# Side-chain swaps in a nanobody against a YugN-like protein

The target was a YugN-like family protein from an unclassified Bacillus.

Target sequence: MKFESYGFNQLTAELNRLDDVMNSHGLVRAEQWDYERVNYDRKFELQEGVFYLRVQGYSVEGDVGSHKAVIKLLVPLLGKHYYPHGLEYGEGEHFPASLIKQCEKTLAAVKAELDEFNGL

Starting nanobody, numbered sequentially along the chain: EVQLQASGGGLVQAGGSLRLSCAASGRLAEGGYMAWFRQAPGKEREFVTAINLITGRTSYTDSVKGRFTISRDNAKNTVYLEMNSLKPEDTAVYYCATEDEWLWGPPDSEKGYVYWGQGTQVTVSS

A model of the two together, with the target as the first chain:
């Protein structure tokens, strides 16, 4: 599912600050595959399965390897992990209401912290 | 729900040129890549080139650097592959592919590419 109402598609942040904010909310940056894109994942291990809250972004200034890159964030995603097939973020996935609420709280806190950093 | 149509293949003599097109329908992923892969008879499908749909950043396999150029026309939702100085070893079916907005992978790996075109044949005679 997508979290479109949390204002993430308007956010930019310097990579080192973004890493600090995301990590403080359990969003861990995925292994680097290129010099321009980032993925942040928070894993949820529930009785219903394994789920990931994912926040993606890409560099609008500088390379990701420099930590000084300016990252534009995209709309956050929630997906269910299907072993051995990997992650499924598609339509028709069932997500527990308590998980959705926890993700919304996490995203609101991240948004507020990034807005403070950006002088808002 | 993205559909890709690859075209522009054909028969050409070594040293010749071709232009491939990949037309997309549907909503492409913001920050995603569109790529060309190729498969020669009896070989594994291999990465050729990719372009980021927003940043315009490109990647090329070593064997095509300086001969092939990938570009995008935003108005037509189309990606092009200009192939120059063609060699017999460039003979393959060329496939275009694009990422889903949910899954990103290495730009040079099939893993991240969810939507695939039917392919277009390129044949380079010696």
């Amino acid at each position: 599912m997508k979290f479109e109402s949390y204002g993430f598609n308007q956010l930019t942040a310097e990579l080192n600050r973004l890493d600090d904010v995301m990590n403080s909310h359990g969003l861990v940056r995925a292994e680097q595959w290129d010099y321009e894109r980032v993925n942040y994942d928070r894993k949820f291990e529930l009785q219903e399965g394994v789920f990931y809250l994912r926040v993606q972004g890409y560099s609008v200034e500088g390379d990701v390897g420099s930590h000084k890159a300016v990252i534009k964030l995209l709309v956050p995603l929630l997906g269910k992990h299907y072993y051995p097939h990997g992650l499924e973020y598609g339509e028709g996935e069932h997500f527990p209401a308590s998980l959705i609420k926890q993700c919304e709280k996490t995203l609101a806190a991240v948004k507020a912290e990034l807005d403070e950093f950006n002088g808002l | 729900e993205v559909q890709l149509q690859a075209s522009g293949g054909g028969l050409v003599q070594a040293g010749g040129s071709l232009r491939l097109s990949c037309a997309a329908s549907g909503r492409l992923a913001e920050g995603g890549y569109m790529a060309w892969f190729r498969q020669a008879p009896g070989k594994e499908r291999e990465f050729v080139t990719a372009i980021n749909l927003i940043t315009g950043r490109t990647s090329y396999t070593d064997s095509v650097k300086g001969r092939f150029t990938i570009s995008r026309d935003n108005a037509k939702n189309t990606v092009y592959l200009e192939m120059n100085s063609l060699k017999p070893e460039d003979t393959a079916v060329y496939y275009c592919a694009t990422e889903d907005e949910w899954l990103w992978g290495p730009p040079d790996s099939e893993k991240g590419y969810v939507y695939w075109g039917q392919g277009t044949q390129v044949t380079v005679s010696s």

All structures and effects on binding here were computed predictions, not measurements.

## Design 1: R27D

The binder's Arg27, in CDR1, sat near a like charge, the target's Lys2. The predicted outcome of R27D was no real change in affinity.

Asp27 found no stable partner, while the binder's Trp102 traded target Lys2 for Arg54, Leu78 and Gly79. The repulsion had apparently cost little, and the swap was dropped.

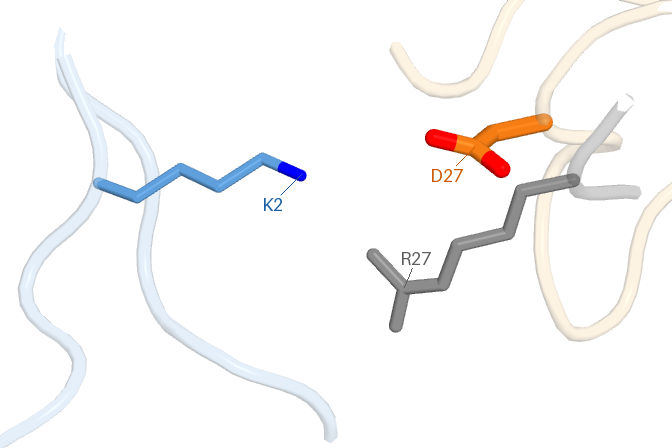
R27D near target Lys2, with the old side chain in gray, the new one in orange and the target in blue. In every panel, a dashed line is a polar contact in that particular model; some don't hold up in repeat predictions, and the text doesn't count them.

## Design 2: E99Y

In CDR3, Glu99 formed a salt bridge with the target's Arg37. E99Y was expected to weaken binding severely.

No reliable bound structure emerged. Tyrosine is bulky and neutral, so losing the charge pair was a plausible cause.

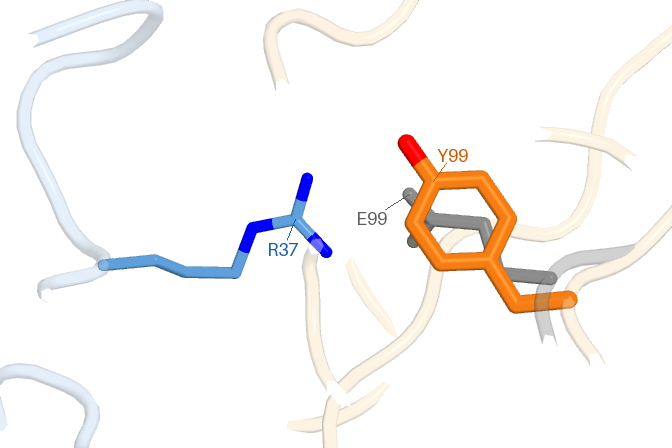
E99Y laid onto the earlier design's pose, with target Arg37.

## Design 3: G32I

Gly32, in CDR1, only grazed the target's Arg37. With G32I, predicted affinity held about steady.

Isoleucine hardly reached Arg37 either, so its extra bulk probably had little to offer. The binder's Trp102 again left target Lys2, picking up Leu78 and Gly79. The starting design remained the current lead.

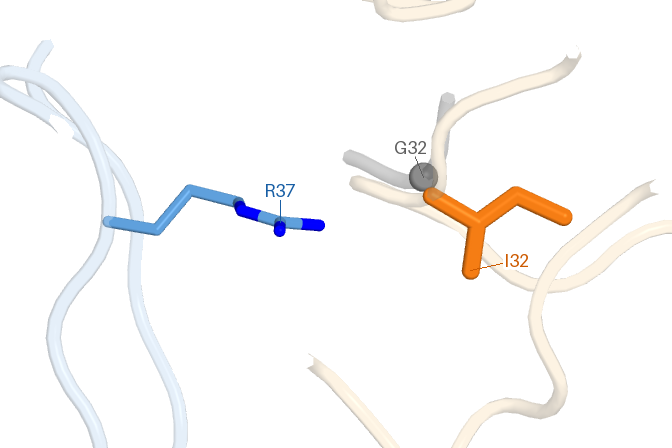
G32I beside target Arg37.

## Design 4: I54V

Ile54, in CDR2, rested against the target's Tyr58. For I54V, the prediction was a gain of affinity.

Valine kept that contact, and nothing else changed to explain the gain. Perhaps a side chain one carbon smaller fitted more comfortably against the ring. This became the current lead.

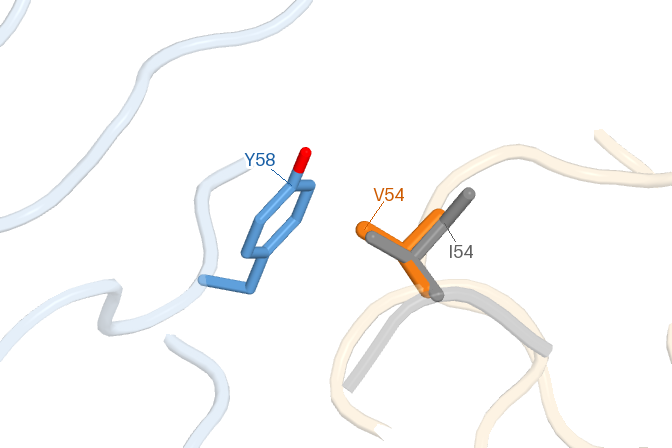
I54V against target Tyr58.

## Design 5: R27D

In the current lead, Arg27 still lay near the target's Lys2. R27D was expected to leave binding about as it was.

Aspartate again made no lasting contact, suggesting that opposite charges gain little unless they are held together. Arg27 stayed.

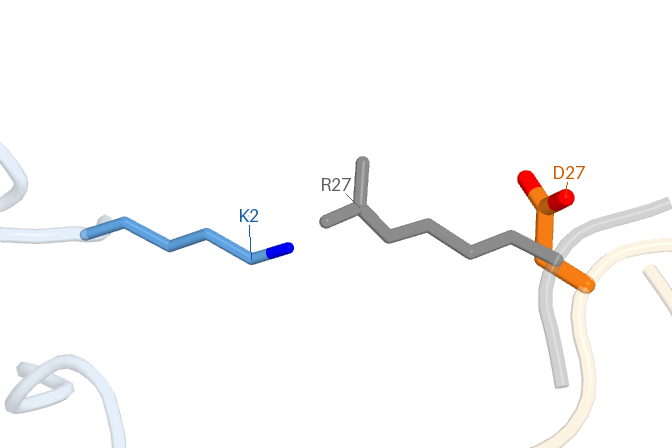
R27D near target Lys2.

## Design 6: G31P

The backbone of Gly31, in CDR1, hydrogen-bonded to the target's Arg37. When the binder carried G31P, its modelled affinity fell.

Proline leaned on target Tyr58 and Leu74, but the Arg37 bond disappeared. The binder's neighbouring Glu30 also lost its hold on Tyr58 and its salt bridge to Lys72. Proline's rigid ring probably reshaped a loop that relied on glycine's flexibility.

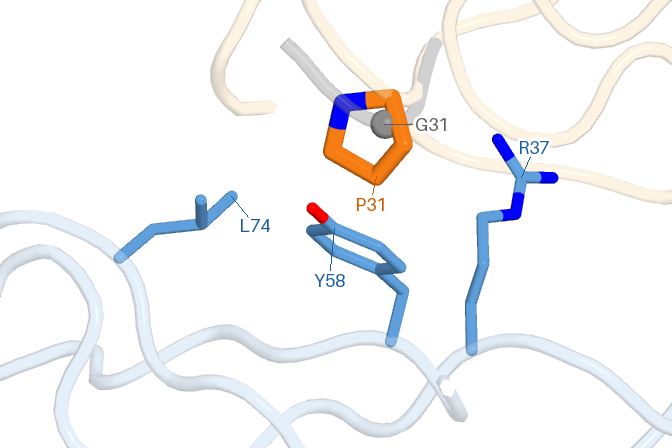
G31P with target Arg37, Tyr58 and Leu74.

## Design 7: G31E

G31E replaced the same glycine, whose backbone bonded to target Arg37. The predicted result was a large loss of affinity.

The complex could not be modelled with confidence. Since two very different residues both did worse, this spot may need glycine's backbone freedom or its lack of a side chain.

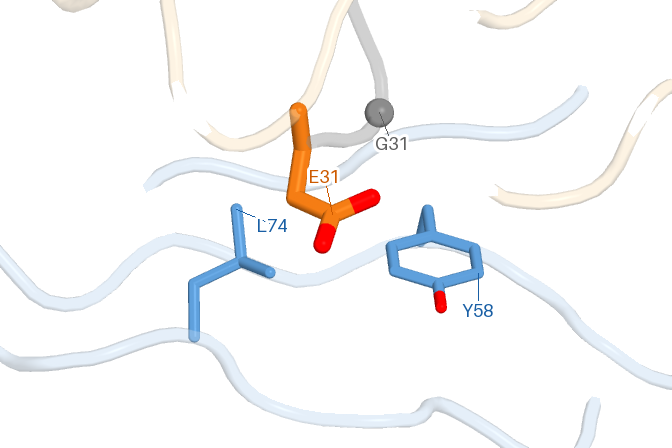
G31E with target Tyr58 and Leu74.

## Design 8: E30F

Glu30, in CDR1, hydrogen-bonded to target Tyr58, packed against Tyr58 and Leu74, and formed a salt bridge with Lys72. E30F was expected to weaken binding sharply.

Phenylalanine kept only the Tyr58 packing, and the binder's Arg57 lost its salt bridge to target Glu36. A nonpolar ring evidently could not stand in for the carboxylate.

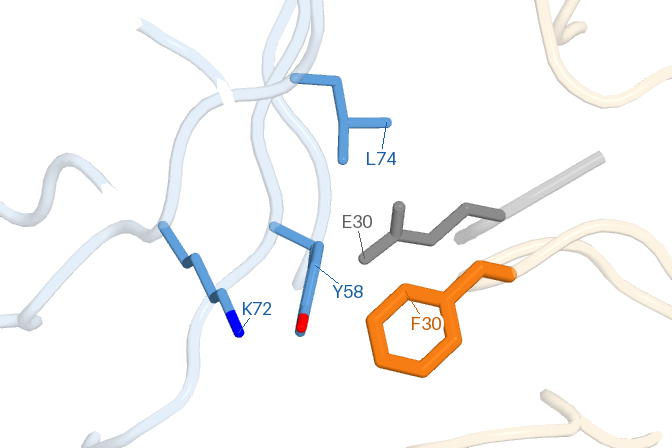
E30F with target Tyr58, Lys72 and Leu74.

## Design 9: W104N

Trp104, in CDR3, lay against the target's Arg37, Gln56, Gly57 and Leu74. With W104N, predicted affinity rose.

Asparagine hydrogen-bonded to target Arg54, while the binder's Leu103 gained packing on Arg37 and backbone hydrogen bonds to Asn39 and Gln56. That apparently outweighed losing the binder's Trp102 backbone bond to Arg54 and its Tyr33 packing on Glu36. Removing the large ring may have let the loop settle against the target's polar strand residues. This became the current lead.

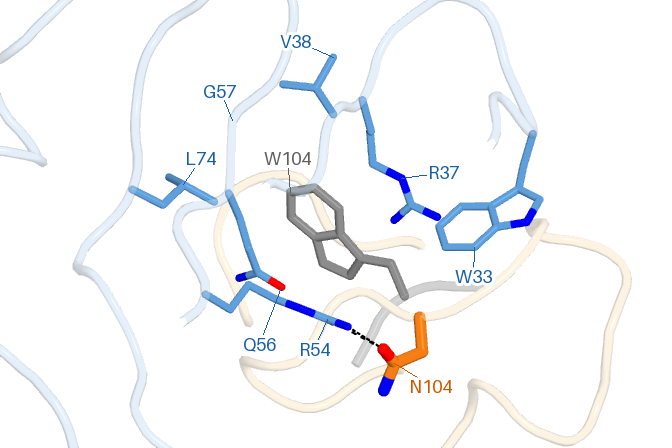
W104N with target Trp33, Arg37, Val38, Arg54, Gln56, Gly57 and Leu74.

## Design 10: E101Y

Glu101, in CDR3, lay against target Lys2 and formed a salt bridge with it, while its backbone bonded to Gln56. The predicted outcome of E101Y was a loss of affinity.

Tyrosine touched target Lys2, Leu77 and Tyr89 but made neither bond. The binder's Trp102 also lost Leu78, and Leu103 lost its bond to Gln56. The added packing seemed a poor trade for these contacts.

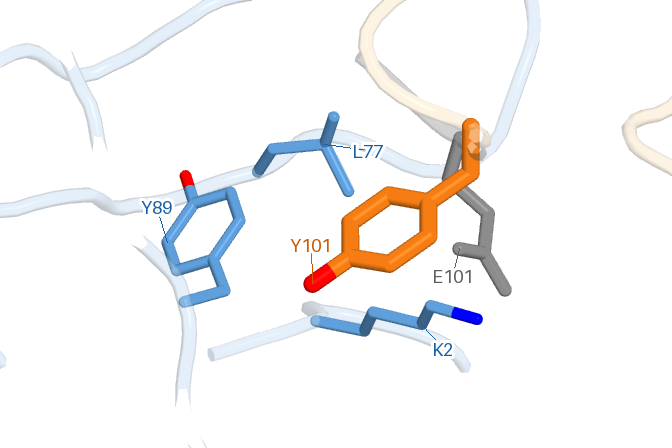
E101Y with target Lys2, Leu77 and Tyr89.

## Design 11: G105R

Gly105, in CDR3, made a backbone hydrogen bond to target Arg37. G105R was expected to weaken binding.

That bond survived, and the binder's Trp102 regained its backbone bond to target Arg54. However, Leu103 lost its Arg37 packing and Gln56 bond. The long side chain likely nudged the loop out of position without finding a partner of its own.

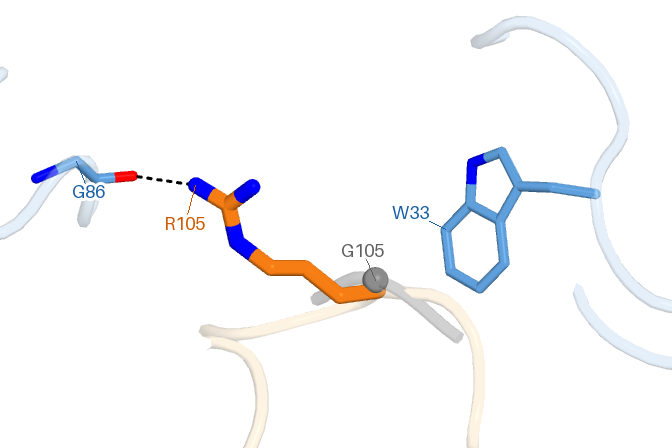
G105R with target Trp33 and Gly86.

## Design 12: V54L

The binder's Val54 sat against target Tyr58. With V54L in place, modelled affinity dropped steeply.

Leucine still touched Tyr58, but the binder's Glu30 lost its contacts with Tyr58 and Lys72. Leucine and isoleucine are isomers, so shape probably mattered as well as size: branching farther from the backbone may have crowded Glu30 out.

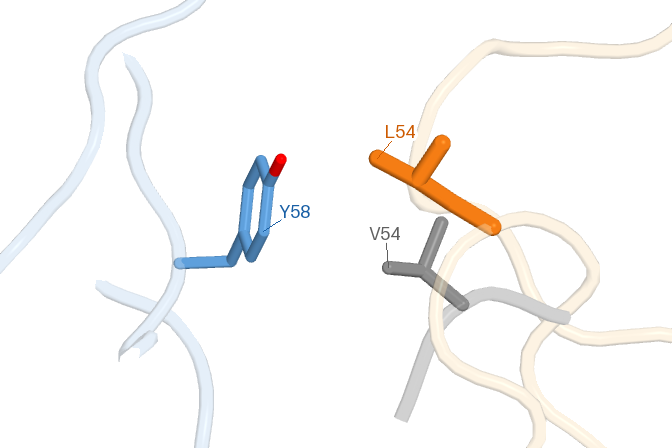
V54L against target Tyr58.

## Design 13: W102F

Trp102, in CDR3, nestled among the target's Arg54, Leu77, Leu78, Gly79, Leu87 and Tyr89. For W102F, the prediction was a large loss of affinity.

Phenylalanine packed only against Leu77 and Tyr89. Its backbone bonded to Arg54 and Gln56, and the binder's Arg57 bonded to the backbone of target Tyr35, but Leu103 lost its Gln56 bond. The smaller ring probably could not cover this largely hydrophobic patch.

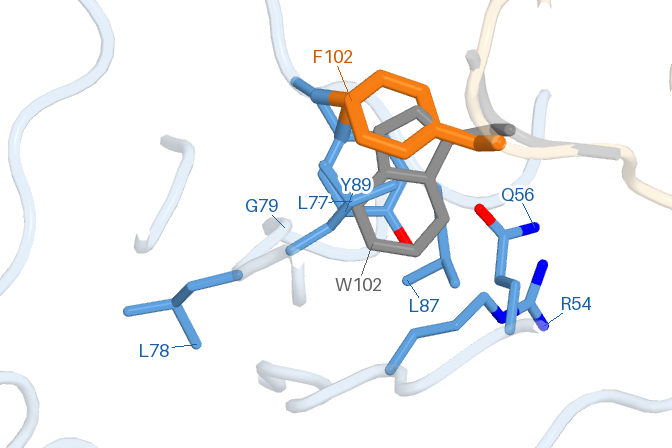
W102F with target Arg54, Gln56, Leu77, Leu78, Gly79, Leu87 and Tyr89.

## Design 14: E99K

E99K reversed the charge of the glutamate paired with target Arg37. It was expected to weaken binding drastically.

As with tyrosine, no trustworthy complex emerged. Lysine would add repulsion, but the neutral replacement had also fared badly, pointing to the lost salt bridge as the shared cause.

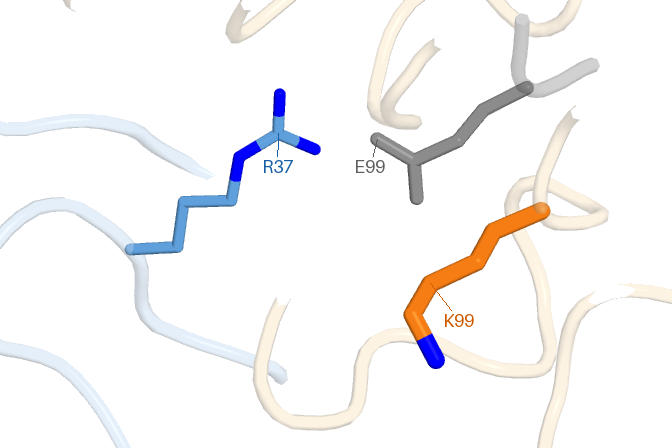
E99K with target Arg37.

## Design 15: W102I

W102I replaced the tryptophan covering the patch around target Leu77, Leu78 and Tyr89. Predicted affinity fell.

Isoleucine reached only Tyr89, again suggesting that the patch needed tryptophan's broad surface. The contacts did not explain why this loss was milder than phenylalanine's.

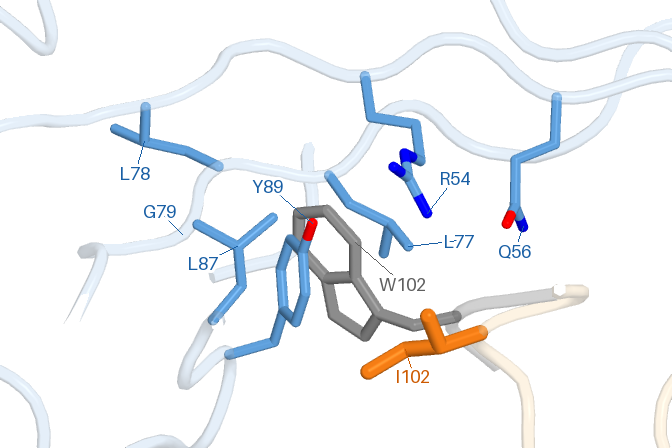
W102I with target Arg54, Gln56, Leu77, Leu78, Gly79, Leu87 and Tyr89.

## Design 16: P106G

Pro106, in CDR3, rested on the target's Trp33. The predicted outcome of P106G was a gain of affinity.

Glycine gave up that contact and merely brushed target Asp34. The binder's Tyr33, however, gained a hydrogen bond to Asp34 and regained packing on Glu36, while its Thr55 stopped packing there. A looser backbone may have allowed this adjustment. The swap was kept.

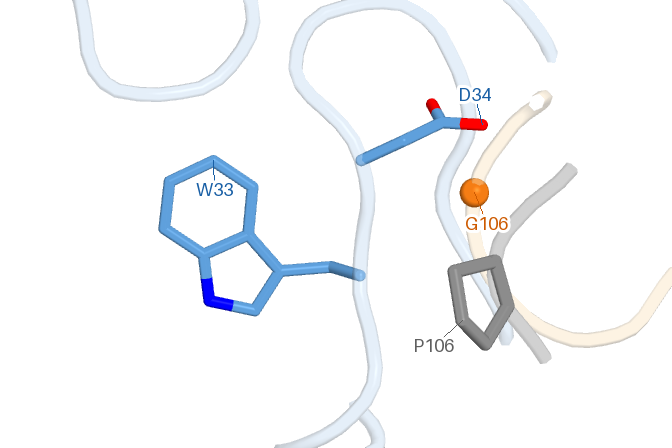
P106G with target Trp33 and Asp34.

## The resulting binder

The best design combined I54V, W104N and P106G. Its interface was modelled with confidence, and it was predicted to bind far better than the start.

Final sequence: EVQLQASGGGLVQAGGSLRLSCAASGRLAEGGYMAWFRQAPGKEREFVTAINLVTGRTSYTDSVKGRFTISRDNAKNTVYLEMNSLKPEDTAVYYCATEDEWLNGGPDSEKGYVYWGQGTQVTVSS

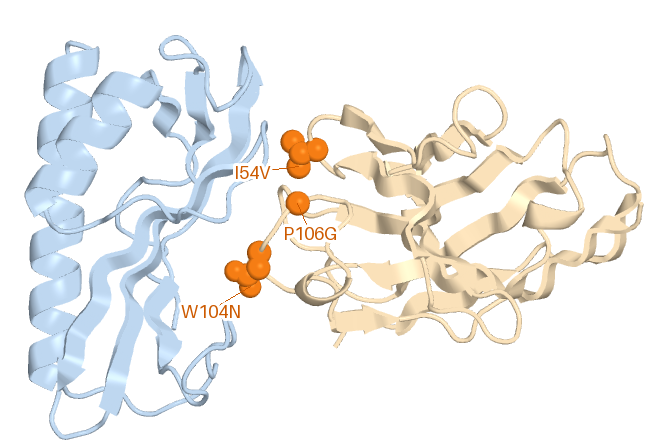
The final complex, with the target in pale blue, the binder in pale orange and the changed side chains as orange spheres.

## What this target wants

The predictions favored acidic binder residues facing the target's positive charges: Glu99 at Arg37, Glu30 at Lys72 and Tyr58, and Glu101 at Lys2. They also favored a broad aromatic side chain, Trp102, on the patch around target Leu77, Leu78 and Tyr89.

Elsewhere, they favored small residues: Val54 against target Tyr58, polar Asn104 bonding to target Arg54, and glycine at binder positions 31, 105 and 106. Backbone bonds from Gly31 and Gly105 to target Arg37, and from Leu103 to Asn39 and Gln56, also supported the modelled interface. The swaps tried at binder positions 27 and 32 made little difference.

The predictions argued against trading those glutamates for aromatic rings, reversing the charge at 99, shrinking Trp102, placing leucine at 54, or adding side chains at 31 and 105.